User: My target is an ArsR/SmtB family transcription factor from the Terrabacteria group: MEIASEIFRMLSDPTRIRIILALRMGELSVNHIADIVDKSPAAVSQHLAKMRLGKLVEARRHGTTMFYTLADEHATHLVTEAVFQAEHALDDAPRHHAIEHAAE

The starting design is an 83-residue minibinder: MSEEEFERYLEYAERLATLFRTVWSILEEEARKRPGITDEDLERAKEERFRMFLEYMMRKKYPDVEFTDEDFDRFIEKVKDLL

Modelled complex:
């Protein structure tokens, strides 16, 4: 119960949702994420630190650069399903709008 | 369903509504650039898609519960201000 509430609290920030969407493509550095979400590297780093503590992401060091991946499958699925439904509303899917009509 | 069962499930529905609103705010910005899109069109679409999202997520989390259309009508009525 409380763990589920904390996940939703973490997901209430639009920038964190954008970070999750960016990380669906795979492992990214802070600078790469910052470019994708159009935020400063410092701001993104603060989000990632909180998301790491909340176990939404994992960090890996390679040389002097930190890389991040998604860690929580449940939180990822919540976000991707919400995006799927919202995007479909905006894409307009009139597949049942068949205009073909014979003189019946 | 009993009132106690409804209140338990409503808590999850409220969390889903808050998440959906956050996601919608991100995508709505781009949608308003489309010519001919009205606020009424967007609000109707938001509600319709939230219902689809809610039904999918509720059935996935509670697979042994047989939610009815009336149950989802009640959930939506209770959470529409969060949406």
């Amino acid at each position: 119960m409380e763990i589920a509430s904390e996940i939703f609290r973490m997901l209430s920030d639009p920038t964190r949702i954008r970070i999750i969407l960016a990380l669906r493509m795979g492992e990214l550095s802070v600078n790469h994420i910052a470019d994708i979400v159009d935020k400063s590297p410092a701001a993104v780093s603060q989000h990632l630190a909180k998301m790491r503590l909340g176990k939404l992401v994992e960090a890996r060091r390679h040389g002097t650069t930190m890389f991040y991946t998604l860690a929580d499958e449940h939180a990822t699925h919540l976000v991707t399903e919400a995006v799927f439904q919202a995007e479909h509303a905006l894409d307009d899917a009139p597949r049942h709008h068949a205009i073909e009509h014979a003189a019946e | 369903m009993s009132e106690e069962e409804f209140e338990r499930y409503l808590e999850y529905a409220e969390r889903l509504a808050t998440l959906f609103r956050t996601v919608w705010s991100i995508l709505e910005e781009e949608a308003r650039k489309r010519p001919g899109i009205t606020d009424e069109d967007l609000e109707r679409a938001k509600e319709e898609r939230f219902r689809m999202f809610l039904e999918y997520m509720m059935r996935k989390k509670y697979p042994d519960v047989e939610f009815t259309d009336e149950d989802f009508d009640r959930f939506i009525e209770k959470v529409k201000d969060l949406l």

Where does it sit?

Expert: The binder's first helix lies across the target's Phe8, Leu11, Pro14 and Ile17 and along a target helix running through Leu78, Ala82, Ala86 and Leu90. Its second helix follows that same target helix, meeting His77, Glu81, Gln85 and Ala89. All structures and effects here are computed by a prediction model, and none is confirmed by experiment.

User: The binder's Leu19 rests against the target's Phe8, Leu11 and Leu78. What does leucine 19 to lysine do?

Expert: It is predicted to bind far worse than the starting design. The model finds no reliable pose, probably because a charged amine is costly to bury among three hydrophobic side chains.

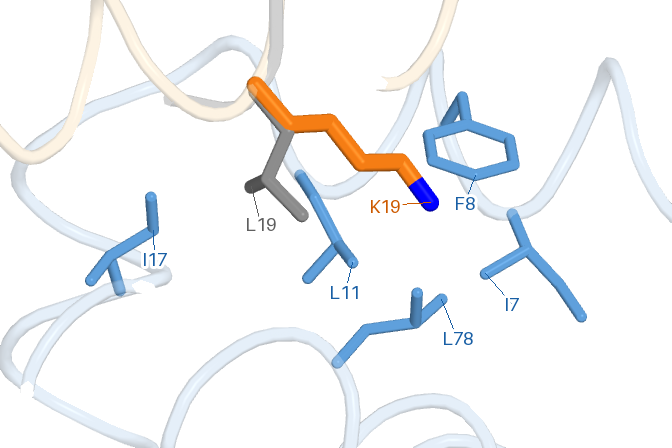
Leucine 19 to lysine, overlaid on the earlier pose near the target's Phe8, Leu11 and Leu78, with the old side chain gray, the new one orange and target residues blue. Dashes in these pictures mark polar contacts in a single prediction; the discussion ignores those that don't recur across predictions.

User: On the binder's second helix, Lys60 touches the target's His77. What about lysine 60 to glutamate?

Expert: The predicted effect is strongly negative, with no dependable placement of the binder. A negative charge may be unwelcome along a target helix that already carries Glu81. The starting design remains the current lead.

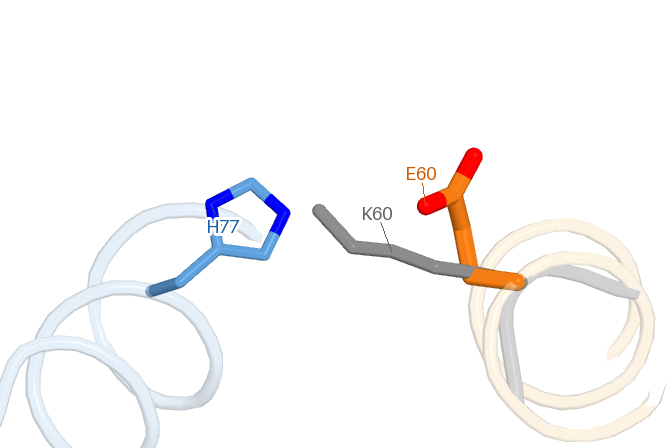
Lysine 60 to glutamate, overlaid on the earlier pose beside the target's His77.

User: The binder's Trp24 covers the target's Ala86, Ala89 and Leu90. How does tryptophan 24 to phenylalanine fare?

Expert: It is predicted to bind better and becomes the current lead. Phe24 keeps Ala86 and Leu90 but lets go of Ala89. The binder's Glu30 gains a salt bridge with the target's Arg18, and its Ile37 reaches the target's Ala93, while its Ala31 leaves Leu90. The smaller ring may let the helices settle together more comfortably.

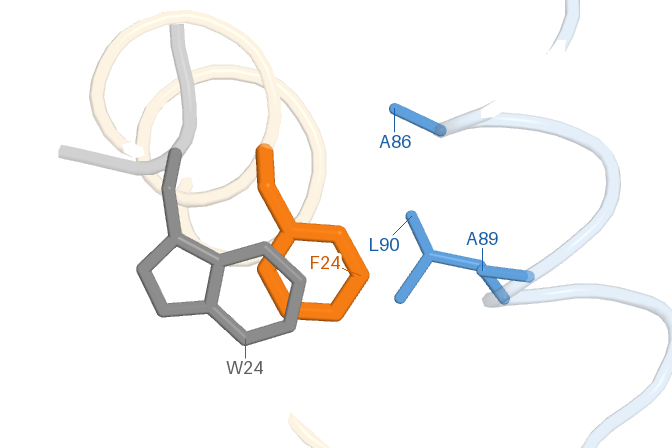
Tryptophan 24 to phenylalanine, with the target's Ala86, Ala89 and Leu90.

User: The binder's Arg49 hydrogen-bonds to the target's Gln85, lies against His88 and Ala89, and forms a salt bridge with Asp92. What happens with arginine 49 to phenylalanine?

Expert: This is expected to reduce affinity sharply, and no trustworthy pose emerges. A phenyl ring can supply neither the hydrogen bond nor the charge pairing, which likely explains the loss.

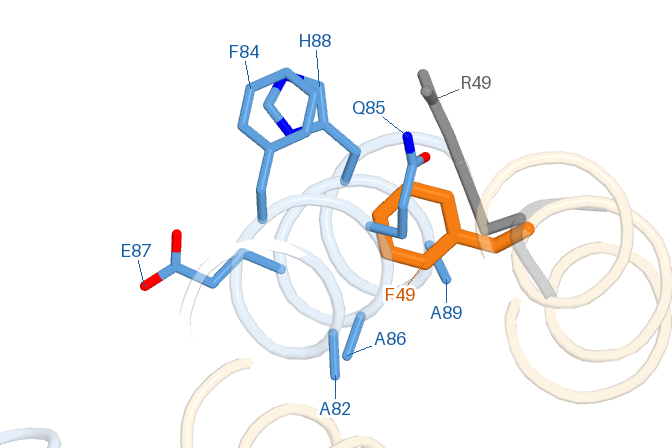
Arginine 49 to phenylalanine, overlaid on the earlier pose near the target's Gln85, His88 and Ala89.

User: Glu43, on the binder's second helix, has no lasting contact with the target. And glutamate 43 to arginine?

Expert: The design is about level with the current lead by the score, so the lead stands. Arg43 makes no lasting contact either, and the reversed charge is presumably too far from the target to matter.

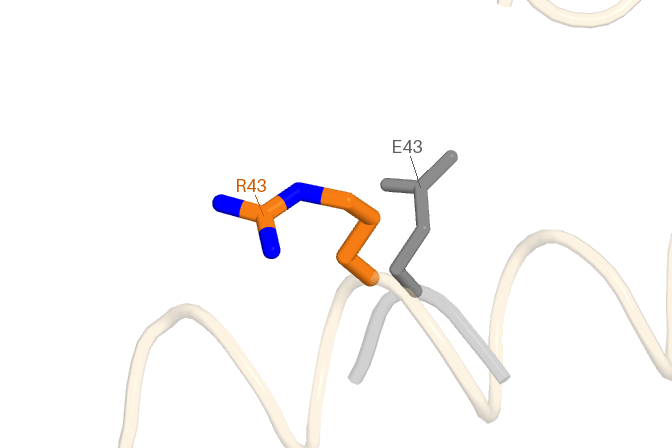
Glutamate 43 to arginine, with no target residue near enough to show.

User: The binder's Met52 only grazes the target's Gln85. What comes of methionine 52 to alanine?

Expert: Predicted binding is essentially unchanged, and the edit is not kept. Ala52 grazes Gln85 too, suggesting that the long side chain adds little here.

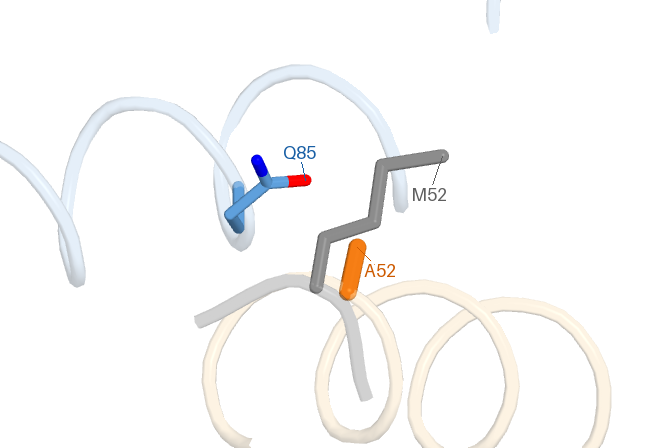
Methionine 52 to alanine, beside the target's Gln85.

User: Lys61, at the end of the binder's second helix, makes no consistent target contact. What does lysine 61 to alanine do?

Expert: It is predicted to strengthen binding, and it joins Phe24 in the current lead. Ala61 forms a backbone-to-backbone hydrogen bond with the target's Met1. The binder's Arg8 now pairs with the target's Glu2, and its Tyr12 lies against Glu2 and hydrogen-bonds to the backbone of Ile3, although its Ile37 loses Ala93. Removing the long lysine may make room for the target's N-terminus to dock.

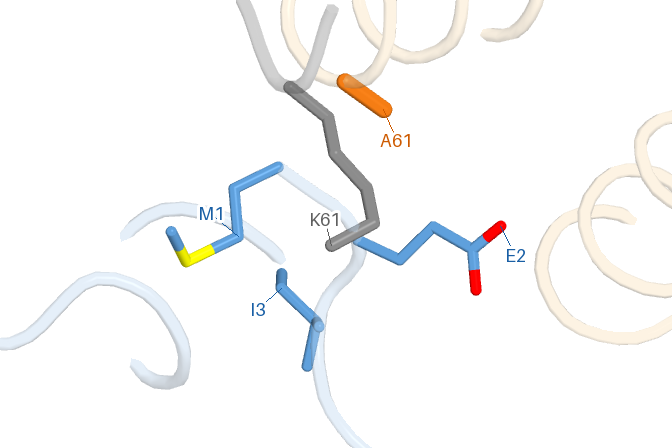
Lysine 61 to alanine, with the target's Met1, Glu2 and Ile3.

User: The binder's Leu16 sits against the target's Phe8. How about leucine 16 to lysine?

Expert: By the score it is far inferior to the current lead, and the model cannot place it with confidence. As at position 19, the likely cause is a charge pushed into the hydrophobic patch around Phe8.

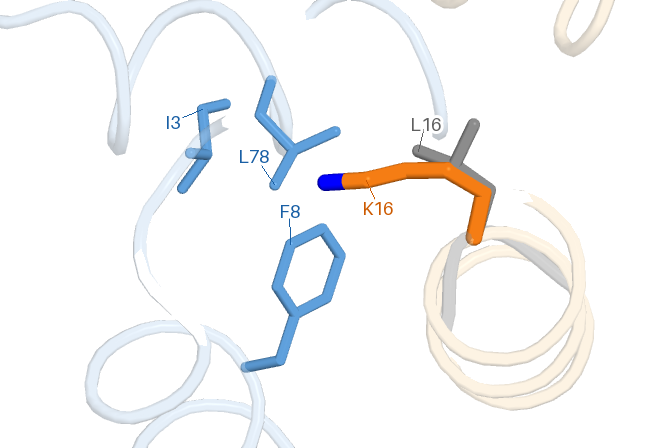
Leucine 16 to lysine, overlaid on the earlier pose near the target's Ile3, Phe8 and Leu78.

User: Tyr62, in a binder loop, rests on the target's Glu2 and hydrogen-bonds to it. What follows from tyrosine 62 to phenylalanine?

Expert: The design is predicted to bind worse. Phe62 merely brushes the target's Met1, and the binder's Arg8 and Tyr12 lose their links to Glu2 and Ile3, though its Thr22 gains the target's Ile17. The missing hydroxyl seems to help hold the N-terminus in place.

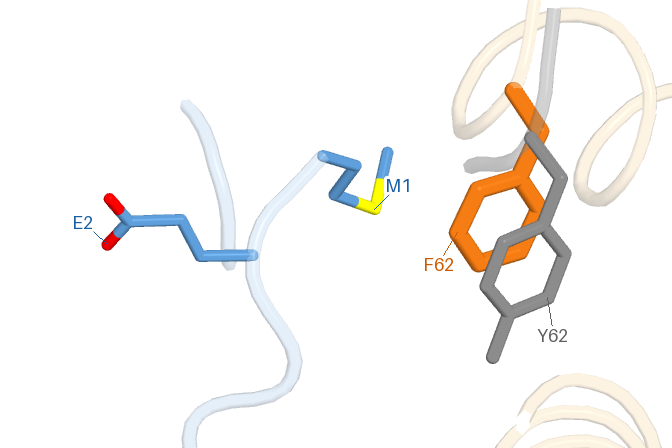
Tyrosine 62 to phenylalanine, with the target's Met1 and Glu2.

User: The binder's Tyr12 touches the target's Glu2, Ile3 and Phe8 and hydrogen-bonds to the Ile3 backbone. What about tyrosine 12 to phenylalanine?

Expert: This is predicted to weaken binding greatly. The binder shifts, leaving Phe12 against the target's Phe8 and Leu78. Its Leu19 slides from Leu78 to Ala82 and Val83, and its Arg8 loses the salt bridge to Glu2. The hydroxyl's bond to Ile3 probably helps fix the helix's position.

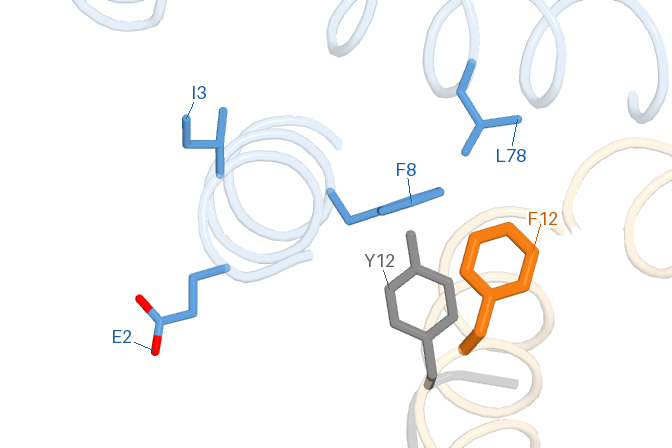
Tyrosine 12 to phenylalanine, with the target's Glu2, Ile3, Phe8 and Leu78.

User: Back at the binder's Tyr62, with its packing and hydrogen bond on the target's Glu2, what does tyrosine 62 to asparagine do?

Expert: The predicted effect is negative. Asn62 holds no steady contact, and the links from the binder's Arg8 and Tyr12 to Glu2 and Ile3 disappear, while its Leu19 and Thr22 pick up the target's Ile17. Taken with the phenylalanine design, this suggests the position needs both tyrosine's reach and its hydroxyl.

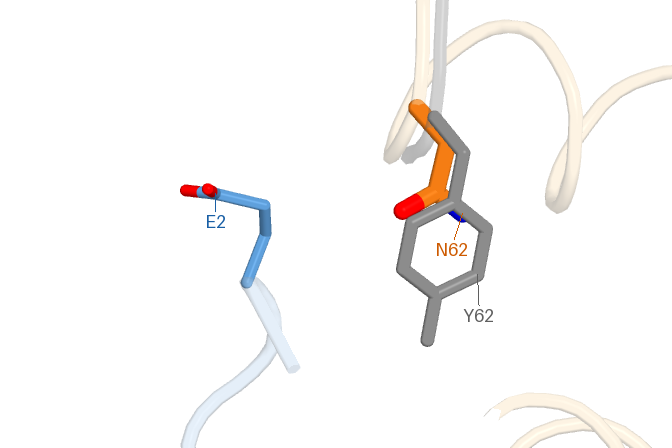
Tyrosine 62 to asparagine, near the target's Glu2.

User: Arg15, in the binder's first helix, lies against the target's Ser5 and Phe8. How does arginine 15 to proline fare?

Expert: It is predicted to bind much worse. Pro15 keeps only Phe8, and the binder's Arg8 and Tyr12 release the target's N-terminus. New hydrogen bonds from its Tyr56 and Lys60 to the target's His77 do not compensate. Proline lacks a backbone NH and probably distorts the helix.

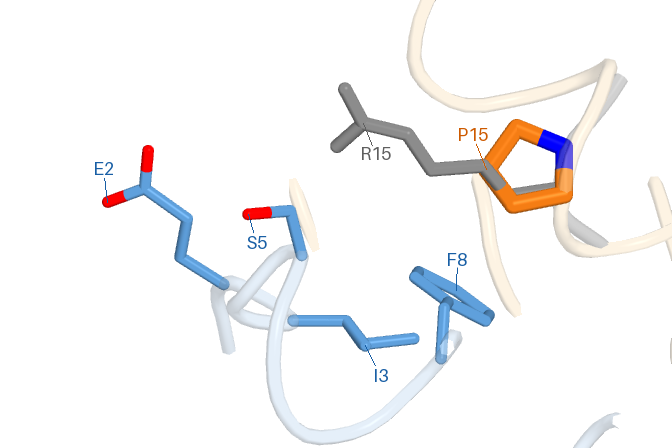
Arginine 15 to proline, with the target's Glu2, Ile3, Ser5 and Phe8.

User: The binder's Arg15 touches the target's Ser5 and Phe8, and its Met57 touches Leu78 and Glu81. What if arginine 15 to glutamate comes together with methionine 57 to glycine?

Expert: The pair is expected to enhance affinity, and both edits enter the current lead. Glu15 hydrogen-bonds to Ser5 and stays against Phe8, while Gly57 hardly reaches Leu78. The binder's Leu16, Leu19 and Met52 gain the target's Leu78, Val79 and Gln85, respectively. The new hydrogen bond may help, as may the room left by methionine, but neither edit can be credited alone.

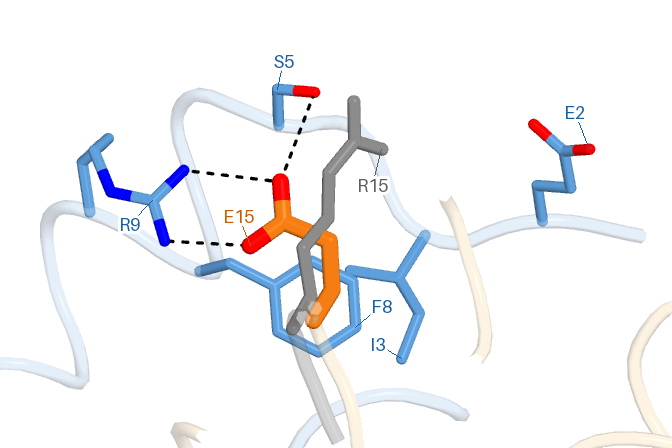
Arginine 15 to glutamate, with the target's Ser5, Phe8 and Arg9.

User: The binder's Glu15 now bonds to the target's Ser5 and touches Phe8. What about glutamate 15 to aspartate?

Expert: The predicted effect is neutral, so Glu15 stays. Asp15 keeps both contacts, with small gains and losses elsewhere, so either acid appears able to reach Ser5.

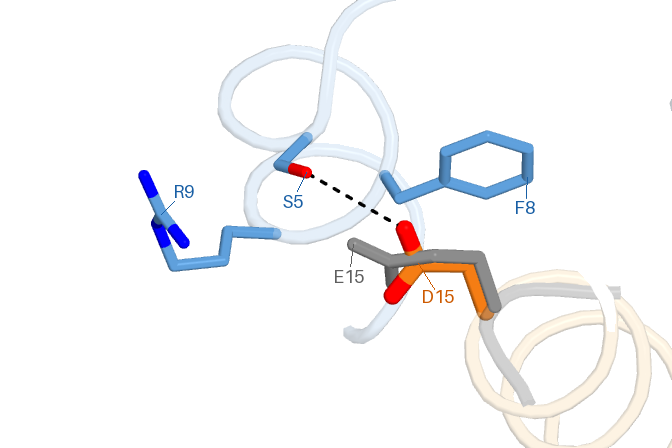
Glutamate 15 to aspartate, with the target's Ser5, Phe8 and Arg9.

User: In the current lead, the binder's Lys60 has a backbone-to-backbone hydrogen bond with the target's Met1. What does lysine 60 to glutamine do?

Expert: It is predicted to bind about equally well and is not carried forward. Gln60 instead rests on the target's His74 and hydrogen-bonds to its backbone. Positive charge therefore seems dispensable, and glutamate's trouble in the earlier design may come from its negative charge.

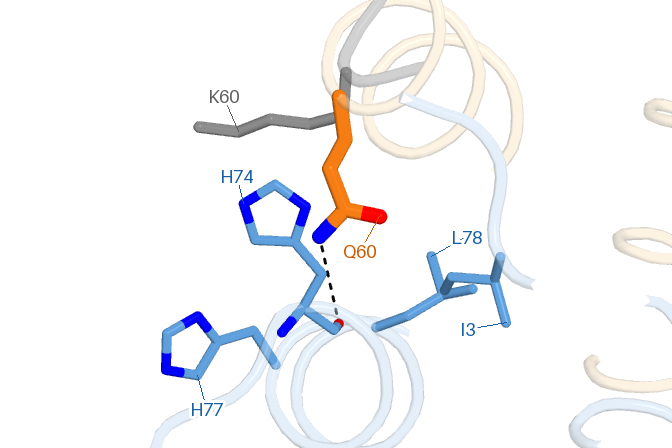
Lysine 60 to glutamine, with the target's His74, His77 and Leu78.

User: Thr18, on the binder's first helix, has no regular contact with the target. And threonine 18 to glutamate?

Expert: Expected affinity hardly moves, and the current lead stays. Glu18 only skims the target's Arg9, with no salt bridge. The binder's Arg34 is no longer close to the like-charged Arg95 of the target, to no evident benefit.

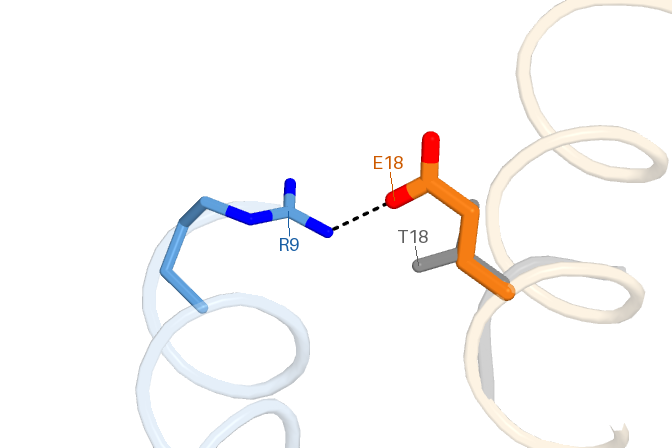
Threonine 18 to glutamate, near the target's Arg9.

User: The binder's Leu27 lies against the target's Val83, Ala86 and Glu87. What happens with leucine 27 to alanine?

Expert: The two designs are comparable by the score, and Leu27 is retained. Ala27 touches the target's Leu90, which the binder's Phe24 and Leu42 lose, while its Thr22 gains Ser12 and Pro14. The contacts do not clearly explain why this loss of bulk is tolerated.

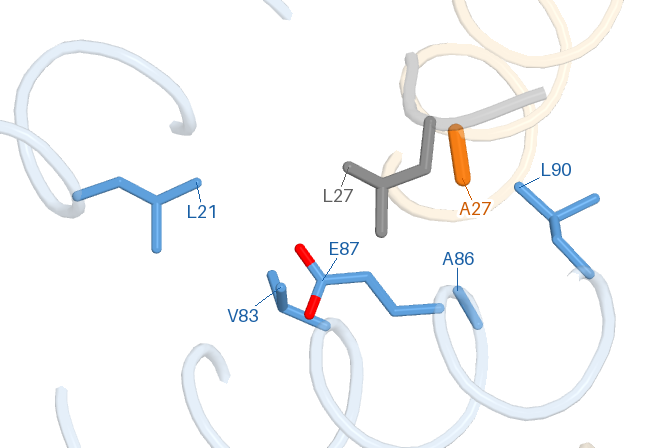
Leucine 27 to alanine, with the target's Val83, Ala86, Glu87 and Leu90.

User: The binder's Leu19 meets the target's Phe8, Leu11, Leu78 and Val79, and its Phe20 meets Ala82, Gln85 and Ala86. What about leucine 19 to valine with phenylalanine 20 to arginine?

Expert: Together they are predicted to weaken binding severely. The binder moves, putting Val19 against the target's Ile3 and Ile7 and leaving Arg20 with only Ala86. Its Arg8 and Tyr12 lose their hold on Glu2 and Ile3. A shorter side chain and a new charge could each disturb the hydrophobic center, and their effects cannot be separated.

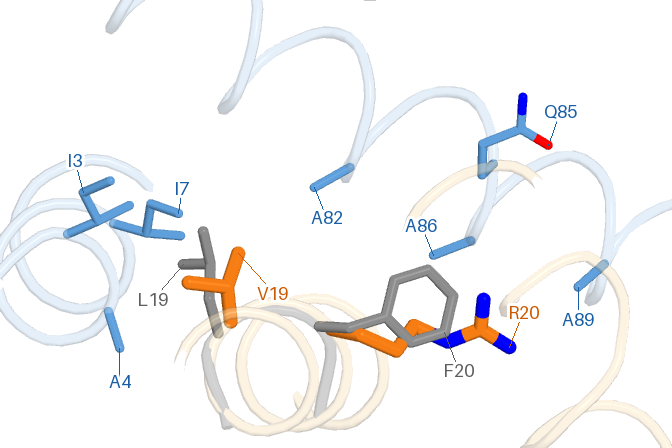
Leucine 19 to valine and phenylalanine 20 to arginine, with the old binder overlaid on the new pose near the target's Ile3, Ile7, Ala82 and Ala86.

User: The binder's Phe53 spans the target's Leu78, Glu81, Ala82 and Gln85. How does phenylalanine 53 to asparagine fare?

Expert: A large drop in affinity is expected. Asn53 touches Ala82 and Gln85 and hydrogen-bonds to the Ala82 backbone, but misses Leu78 and Glu81. The N-terminal links of the binder's Arg8 and Tyr12 also go. One hydrogen bond apparently cannot replace a broad nonpolar ring.

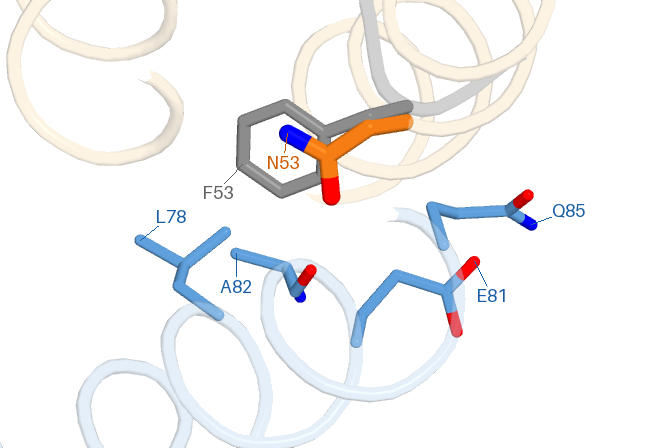
Phenylalanine 53 to asparagine, with the target's Leu78, Glu81, Ala82 and Gln85.

User: Which design comes out best overall?

Expert: It is the one carrying tryptophan 24 to phenylalanine, lysine 61 to alanine, arginine 15 to glutamate and methionine 57 to glycine. It is predicted to bind far better than the start, with a confidently modelled interface: MSEEEFERYLEYAEELATLFRTVFSILEEEARKRPGITDEDLERAKEERFRMFLEYGMRKAYPDVEFTDEDFDRFIEKVKDLL

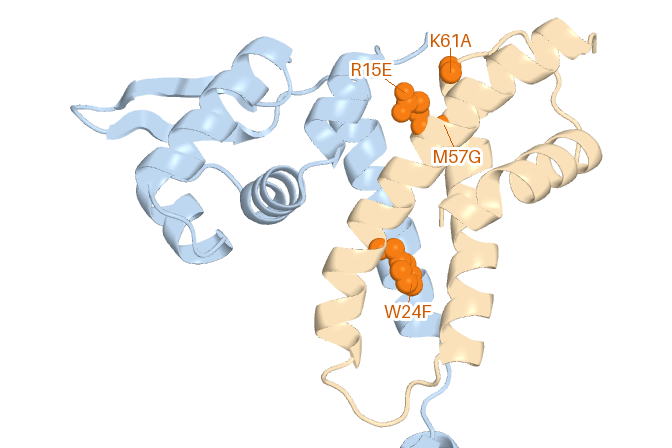
The final complex, with the target pale blue, the binder pale orange and the side chains that differ from the start as orange spheres.

User: So what does this target want from a binder?

Expert: The predictions favor a hydrophobic center, with the binder's Leu16 and Leu19 on the target's Phe8 and Leu78, and its Phe20 and Phe53 around Ala82. Over the target's Ala86 and Leu90, they prefer phenylalanine to tryptophan at binder position 24.

Polar anchors flank that center. At one end, the binder's Arg49 engages the target's Gln85 and Asp92. At the other, its Tyr12 and Tyr62 hold the target's N-terminus, helped by Arg8 and a small residue at 61. Either acid at binder position 15 can bond to the target's Ser5, though the predicted gain comes only in combination with Gly57. Binder positions 18, 27, 43 and 52 tolerate the edits tried.

The predictions argue against lysine at binder positions 16 or 19, glutamate at 60, proline at 15, phenylalanine at 49, asparagine at 53, valine at 19 paired with arginine at 20, and removing the hydroxyl from Tyr12 or Tyr62.